Biochemist: The target is a pyruvate/ketoisovalerate oxidoreductase catalytic domain-containing protein: MTGMIFSGFGGQGILTTGMIAAEAGMKLGMHVTWYPSYGSQMRGGTANCSVKLDTKDIASPYVKEIDILCAMNAASVDKFQGHMRPGALLLVDAGAVPESHPMREDVQVVRVPVAEIANECENPKGANLVMLGAIAAHTDLFEVETLAKLVDEFFAKKGKTNPKNKLCLLAGAKCE

The starting minibinder is: SNRREFSKEEVEERMKKLREQFKDVVEEEKDDEDVMDDINLMFDWAEDVYKNGYGLVKLYEDV

Co-folded model of the target and the binder:
Amino acid sequence: MTGMIFSGFGGQGILTTGMIAAEAGMKLGMHVTWYPSYGSQMRGGTANCSVKLDTKDIASPYVKEIDILCAMNAASVDKFQGHMRPGALLLVDAGAVPESHPMREDVQVVRVPVAEIANECENPKGANLVMLGAIAAHTDLFEVETLAKLVDEFFAKKGKTNPKNKLCLLAGAKCE
Amino acid sequence: SNRREFSKEEVEERMKKLREQFKDVVEEEKDDEDVMDDINLMFDWAEDVYKNGYGLVKLYEDV
């Protein structure tokens, strides 16, 4: 069982990031749950998506203990880090979460300069895909090349083909 | 195959529930292009998942 939460501001592609992770799990023949949430007030409300992957059937879509938290802002860290499993992976947008922001001492923190990387790829809206690449590089869940192909297929099926999306994911996978 | 195919009516009922869940945020954010892009992509994606009968996927309302 792997429980993941992606969280950030509305309009940052958080739901899409969860959808791509869910599709990646389906391609691997895993059981998948997917649960979206969106704040109902102005852009200040958070968007989040819970994804669970397991080889066995999954009884609940709610992630009680988080194995991977992807936080695009400090508010998302504060909202969810208390539910992380000891030794779990916390990925944060380095540009939005200052180094001084309090973090759990018992989790692995990965700081990703997602906006800088996305801009270098000439795809500033691809910051969430940079983060997916970083997840692939820091876990054994997804193979980077498989995930990169899936991203292209996902957007092509929706009529939104953009080859720079794959570049964002691959660049994120090289981030240490 | 242990996949369960959903009938047209089952797909329609699940999509109605998902759209109802998001109706207030859609009304409040309808002029925010980035938020609406996220939500519309989600609706389209979820409908495809239901129509294809992926027995390995439980969307939020299947619990």

Structural biologist: Every structure and binding outcome here comes from computation, not measurement.

Biochemist: The first variant is D32Y. The binder's D32 sits in a loop and forms a salt bridge with target R43. What happens?

Structural biologist: Predicted affinity decreases sharply. The variant cannot be placed reliably on the target, so there are no contacts to explain why.

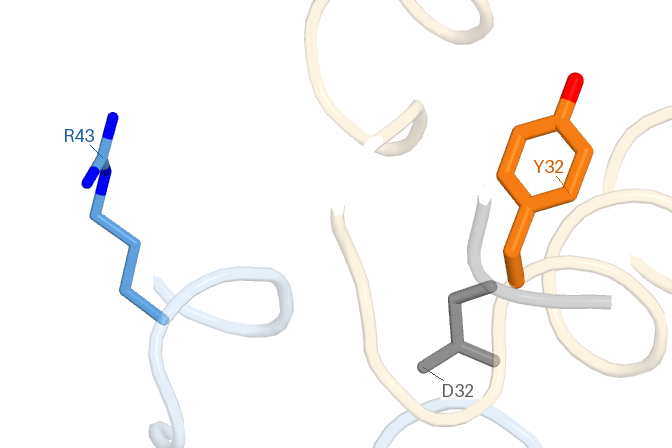
D32Y beside target R43, with the old side chain gray, the new one orange and target residues blue. Here and below, any dashes link polar atoms that lie close in one sampled model; the discussion ignores those that don't recur across predictions.

Biochemist: And D32E, at the same partner of R43?

Structural biologist: It is predicted to be neutral. E32 has no lasting target contact, so the salt bridge seems dispensable. Tyrosine's penalty may instead reflect its bulk or the loss of negative charge.

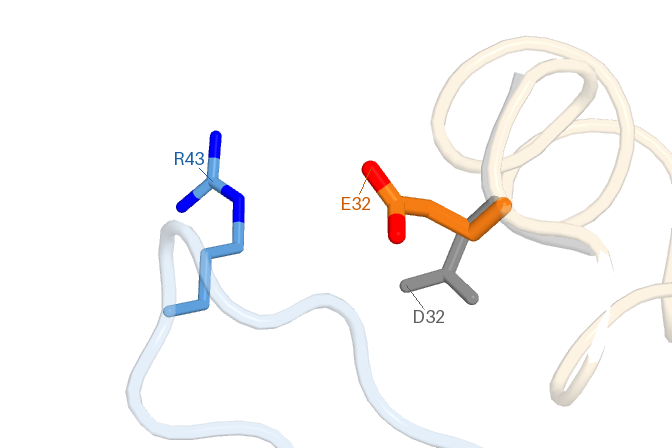
D32E beside target R43.

Biochemist: In the binder's second helix, D44 only grazes target K158. What about D44L?

Structural biologist: It scores level with the incumbent, still the starting design. L44 rests against K158, while binder Y60 loses a backbone hydrogen bond to target W34, so gains and losses may cancel.

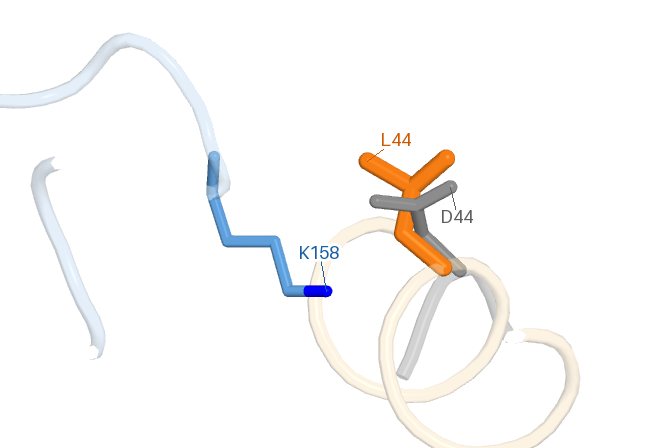
D44L with target K158.

Biochemist: The binder's terminal V63 has no consistent partner. How does V63F fare?

Structural biologist: Predicted affinity hardly moves. The ring reaches target T33, A59, S60 and P61, but holding a chain end still may cost as much as that packing provides.

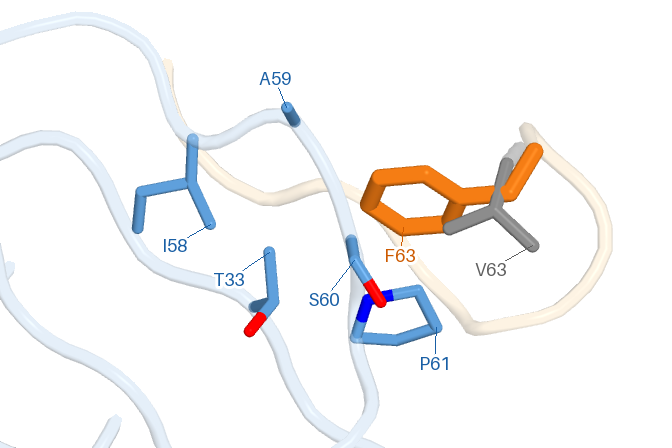
V63F among target T33, I58, A59, S60 and P61.

Biochemist: D34, in the second helix, touches target G11 and forms a salt bridge with K125. What does D34Y do?

Structural biologist: The predicted effect is negligible. Y34 lies against K125, and contact between ring and lysine plausibly compensates for the lost charge pair.

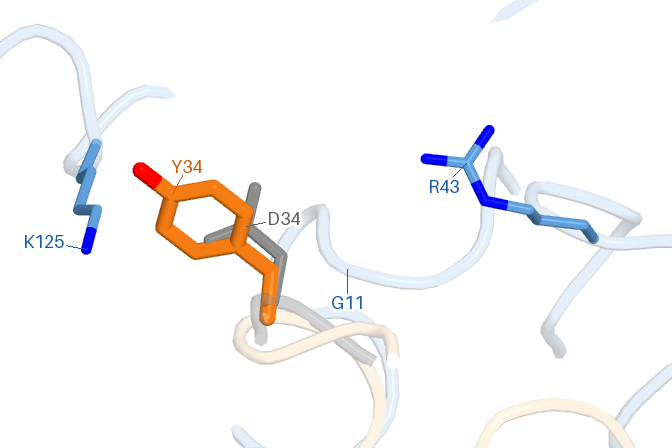
D34Y near target G11, R43 and K125.

Biochemist: In the binder's tail, Y60 contacts target Y35 and pairs its backbone with W34. What about Y60K?

Structural biologist: Predicted affinity increases greatly, and this variant becomes the incumbent. K60 only brushes Y35, but the pose shifts. Binder E28 and E29 gain hydrogen bonds to target S40 and the Q41 backbone, respectively. Binder L56 replaces V57 against target M26, and its backbone pairs with W34 instead of V32. The benefit probably comes from this rearrangement more than from lysine's own contacts.

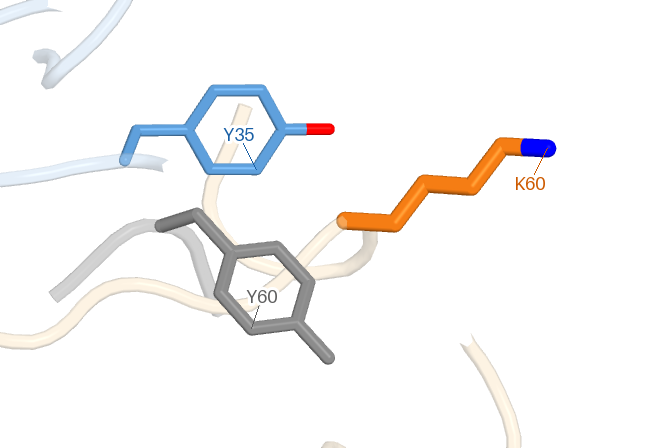
Y60K near target Y35, with the old binder superimposed on the new pose.

Biochemist: The binder's loop residue N2 hydrogen-bonds to the backbone of target V32. How does N2F compare?

Structural biologist: It scores alongside the incumbent. F2 settles against target H31, apparently an even trade of a hydrogen bond for packing.

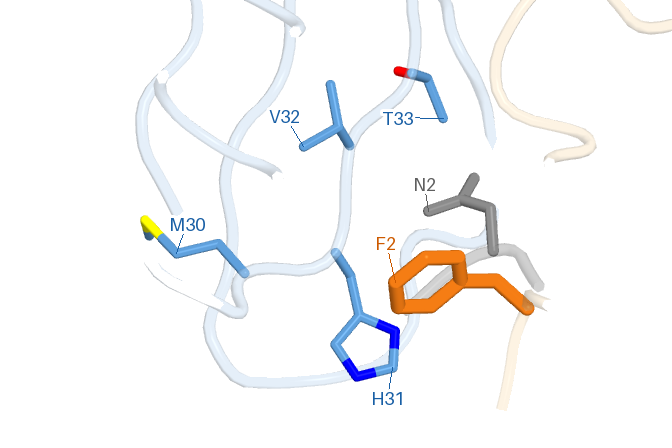
N2F alongside target M30, H31, V32 and T33.

Biochemist: Back in the tail, K60 has just that light touch on target Y35. What about K60P?

Structural biologist: The change is predicted to be deleterious. P60 meets target Y62, but binder K58 and V63 both lose contact with Y35. Proline's restricted backbone may disturb the tail arrangement that lysine allows.

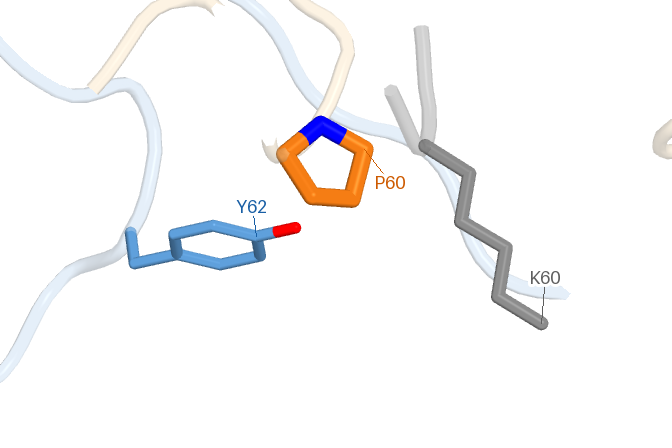
K60P near target Y62, with the old binder overlaid on the new pose.

Biochemist: F22, in the first helix, lies against target P36 and Y38. What follows from F22V?

Structural biologist: This variant is expected to be a weaker binder. V22 keeps Y38 but loses P36, and the hydrogen bonds from binder E28 and E29 disappear. Valine is probably too short to span the patch that the ring covers.

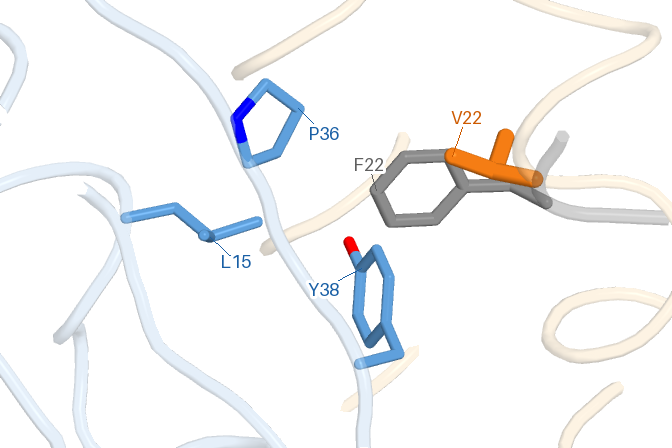
F22V with target L15, P36 and Y38.

Biochemist: L56 in the tail contacts target M26 and V32 and pairs its backbone with W34. And L56I?

Structural biologist: It scores above the incumbent and is carried forward with Y60K. I56 has the same partners, so the contacts don't explain the gain. Beta-branched isoleucine favors an extended backbone, which might suit pairing with the target's strand.

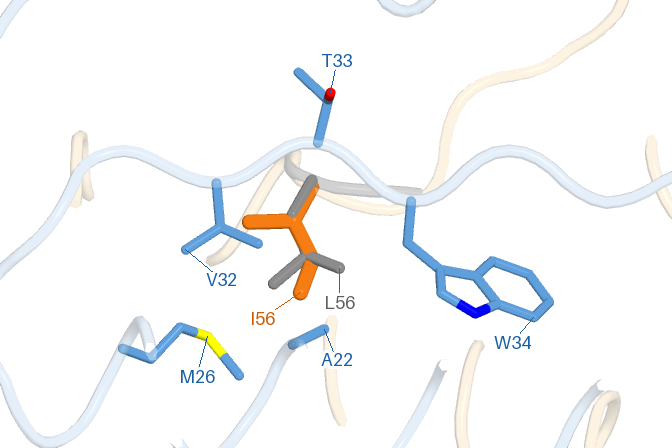
L56I among target A22, M26, V32, T33 and W34.

Biochemist: W45, in the second helix, touches target M19, E23, W34 and F154 and hydrogen-bonds to E23. How does W45Y do?

Structural biologist: The predicted effect is negative. Y45 retains M19, F154 and the hydrogen bond, but loses the packing against E23 and W34. Binder D44 also loses the salt bridge it now makes with target K158. The smaller ring likely fills this largely hydrophobic site less well.

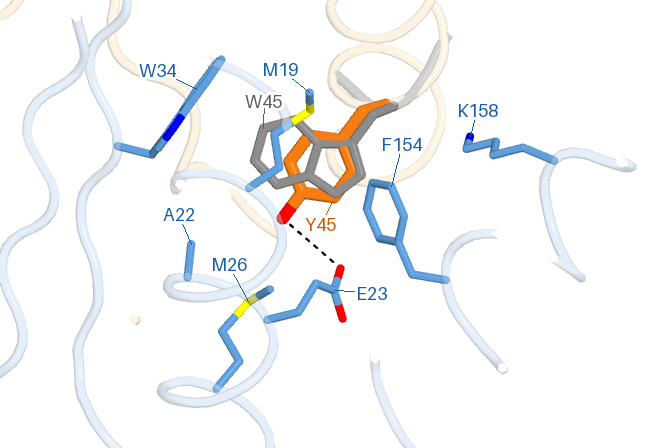
W45Y among target residues including M19, E23, W34 and F154.

Biochemist: G55, in the binder's tail loop, makes no regular contact with the target. What about G55D?

Structural biologist: It is predicted to be beneficial and joins Y60K and L56I in the incumbent. D55 merely skims target V32, while binder D38 gains a hydrogen bond to the target's Q12 backbone and binder M42 regains contact with L15. The effect may be indirect, since replacing glycine can make a loop less flexible.

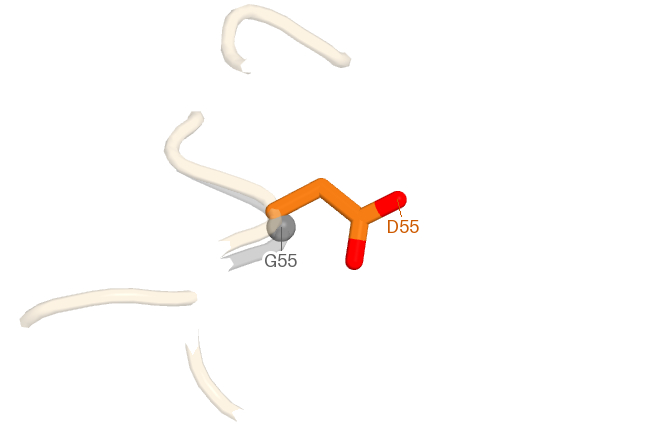
G55D, with no target residue near enough to draw.

Biochemist: N2 still bonds to the backbone of target V32. What does N2E give?

Structural biologist: Predicted affinity is essentially unchanged. E2 loses that bond and only grazes target H31. Together with N2F, this suggests the bond contributes little.

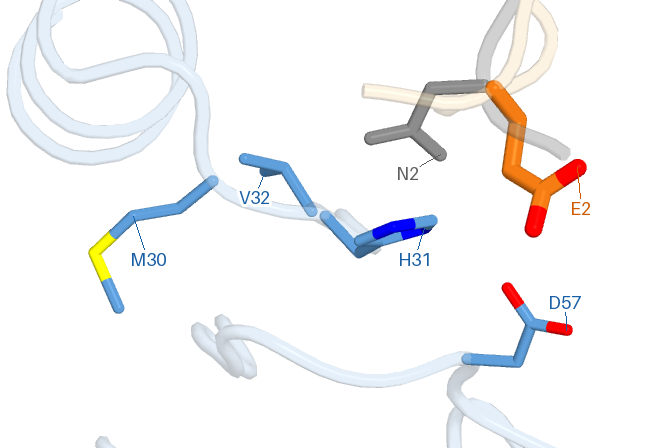
N2E near target M30, H31, V32 and D57.

Biochemist: K58 in the tail lies against target T33, Y35 and P61 and pairs its backbone with W34. What about K58L?

Structural biologist: It scores below the incumbent. L58 keeps all those contacts, although binder D38 loses its bond to target Q12. Local contacts offer no explanation, but lysine's charge might matter over a longer range.

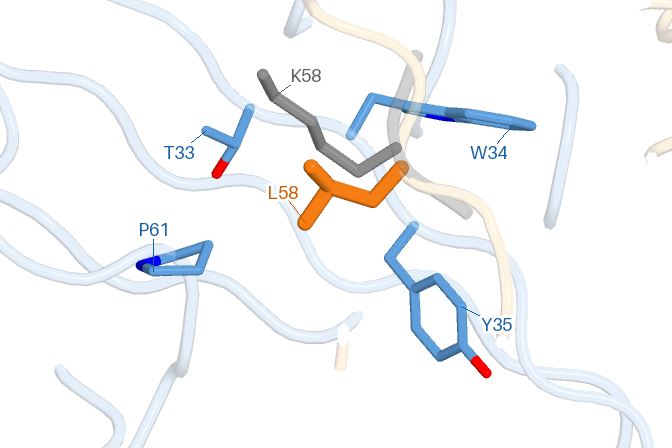
K58L with target T33, W34, Y35 and P61.

Biochemist: Binder W45 now touches target A22 as well as M19, E23, W34 and F154. What happens with W45V?

Structural biologist: Predicted affinity decreases. V45 reaches only M19 and F154 and cannot hydrogen-bond to E23. Tyrosine keeps that bond and also scores lower, so tryptophan's broad surface seems to be what matters.

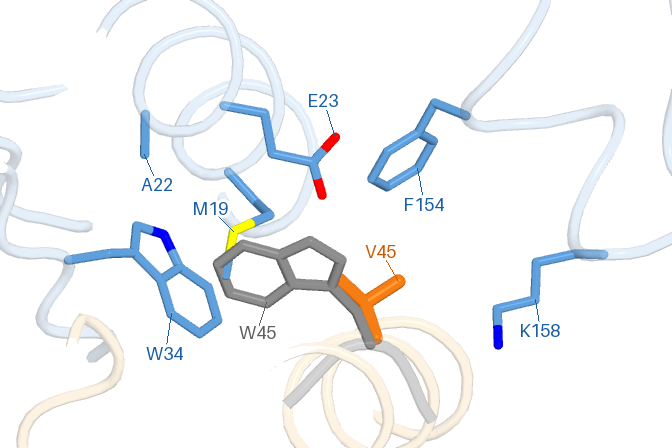
W45V among target M19, A22, E23, W34, F154 and K158.

Biochemist: E28, in the first helix, is by now only in marginal contact with target S40. And E28K?

Structural biologist: The charge reversal is predicted to be neutral. K28 hydrogen-bonds to the S40 backbone, and this peripheral position appears to tolerate either charge.

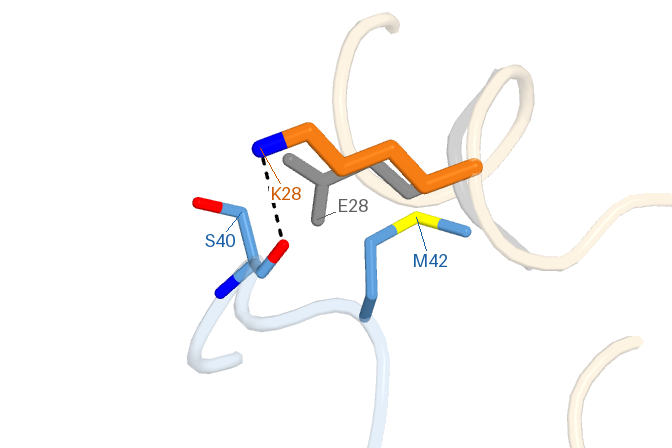
E28K beside target S40 and M42.

Biochemist: D38, in the second helix, touches target G11 and hydrogen-bonds to the backbone of G11, Q12 and G13. How does D38E compare?

Structural biologist: It is expected to bind about as well, and the incumbent stays. E38 bonds to the backbone of target G11, G13, I14 and L15 and to Y38, while binder L41 and M42 lose target T16 and L15, respectively. Either carboxylate suits the backbone NH groups of this glycine-rich loop, but the longer one may gain bonds at the expense of nearby packing.

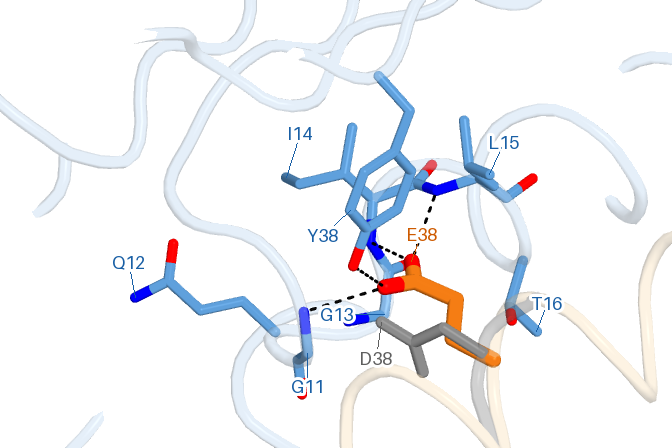
D38E with target G11 through T16 and Y38.

Biochemist: Which design ranks highest overall?

Structural biologist: The one combining Y60K, L56I and G55D, which has a confidently modelled interface and is expected to be a far stronger binder than the start: SNRREFSKEEVEERMKKLREQFKDVVEEEKDDEDVMDDINLMFDWAEDVYKNGYDIVKLKEDV

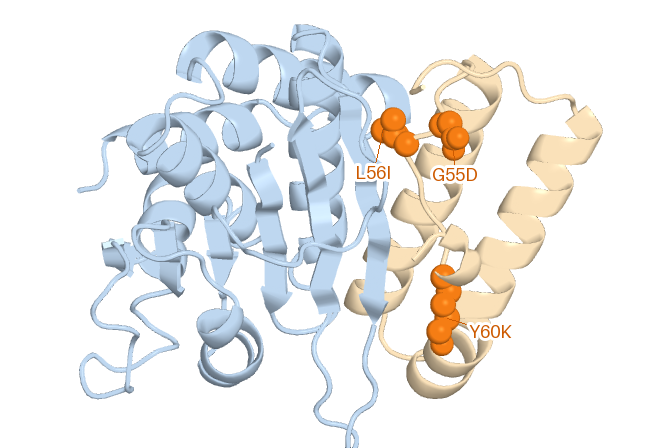
The final complex, with the target pale blue, the binder pale orange and side chains that differ from the start as orange spheres.

Biochemist: So what does this target want from a binder?

Structural biologist: The predictions favor large aromatic side chains on the helices: tryptophan at 45 against target M19, A22, E23, W34 and F154, and phenylalanine at 22 over L15, P36 and Y38. Binder V25, V35, L41 and M42 extend that hydrophobic face, though no variant tests them.

Among the polar contacts, either acidic residue at 38 suits the target's glycine-rich loop. Binder D34 pairs with target K125, and D44 and D48 with K158, although the changes tried at 34 and 44 in the starting design are predicted to be neutral.

In the tail, the predictions favor backbone pairing with target W34, with aspartate at 55, isoleucine at 56 and lysines at 58 and 60. They disfavor smaller side chains at 22 and 45, leucine at 58, tyrosine or proline at 60, and tyrosine at 32. Extra aromatic contacts at the chain ends bring no predicted gain.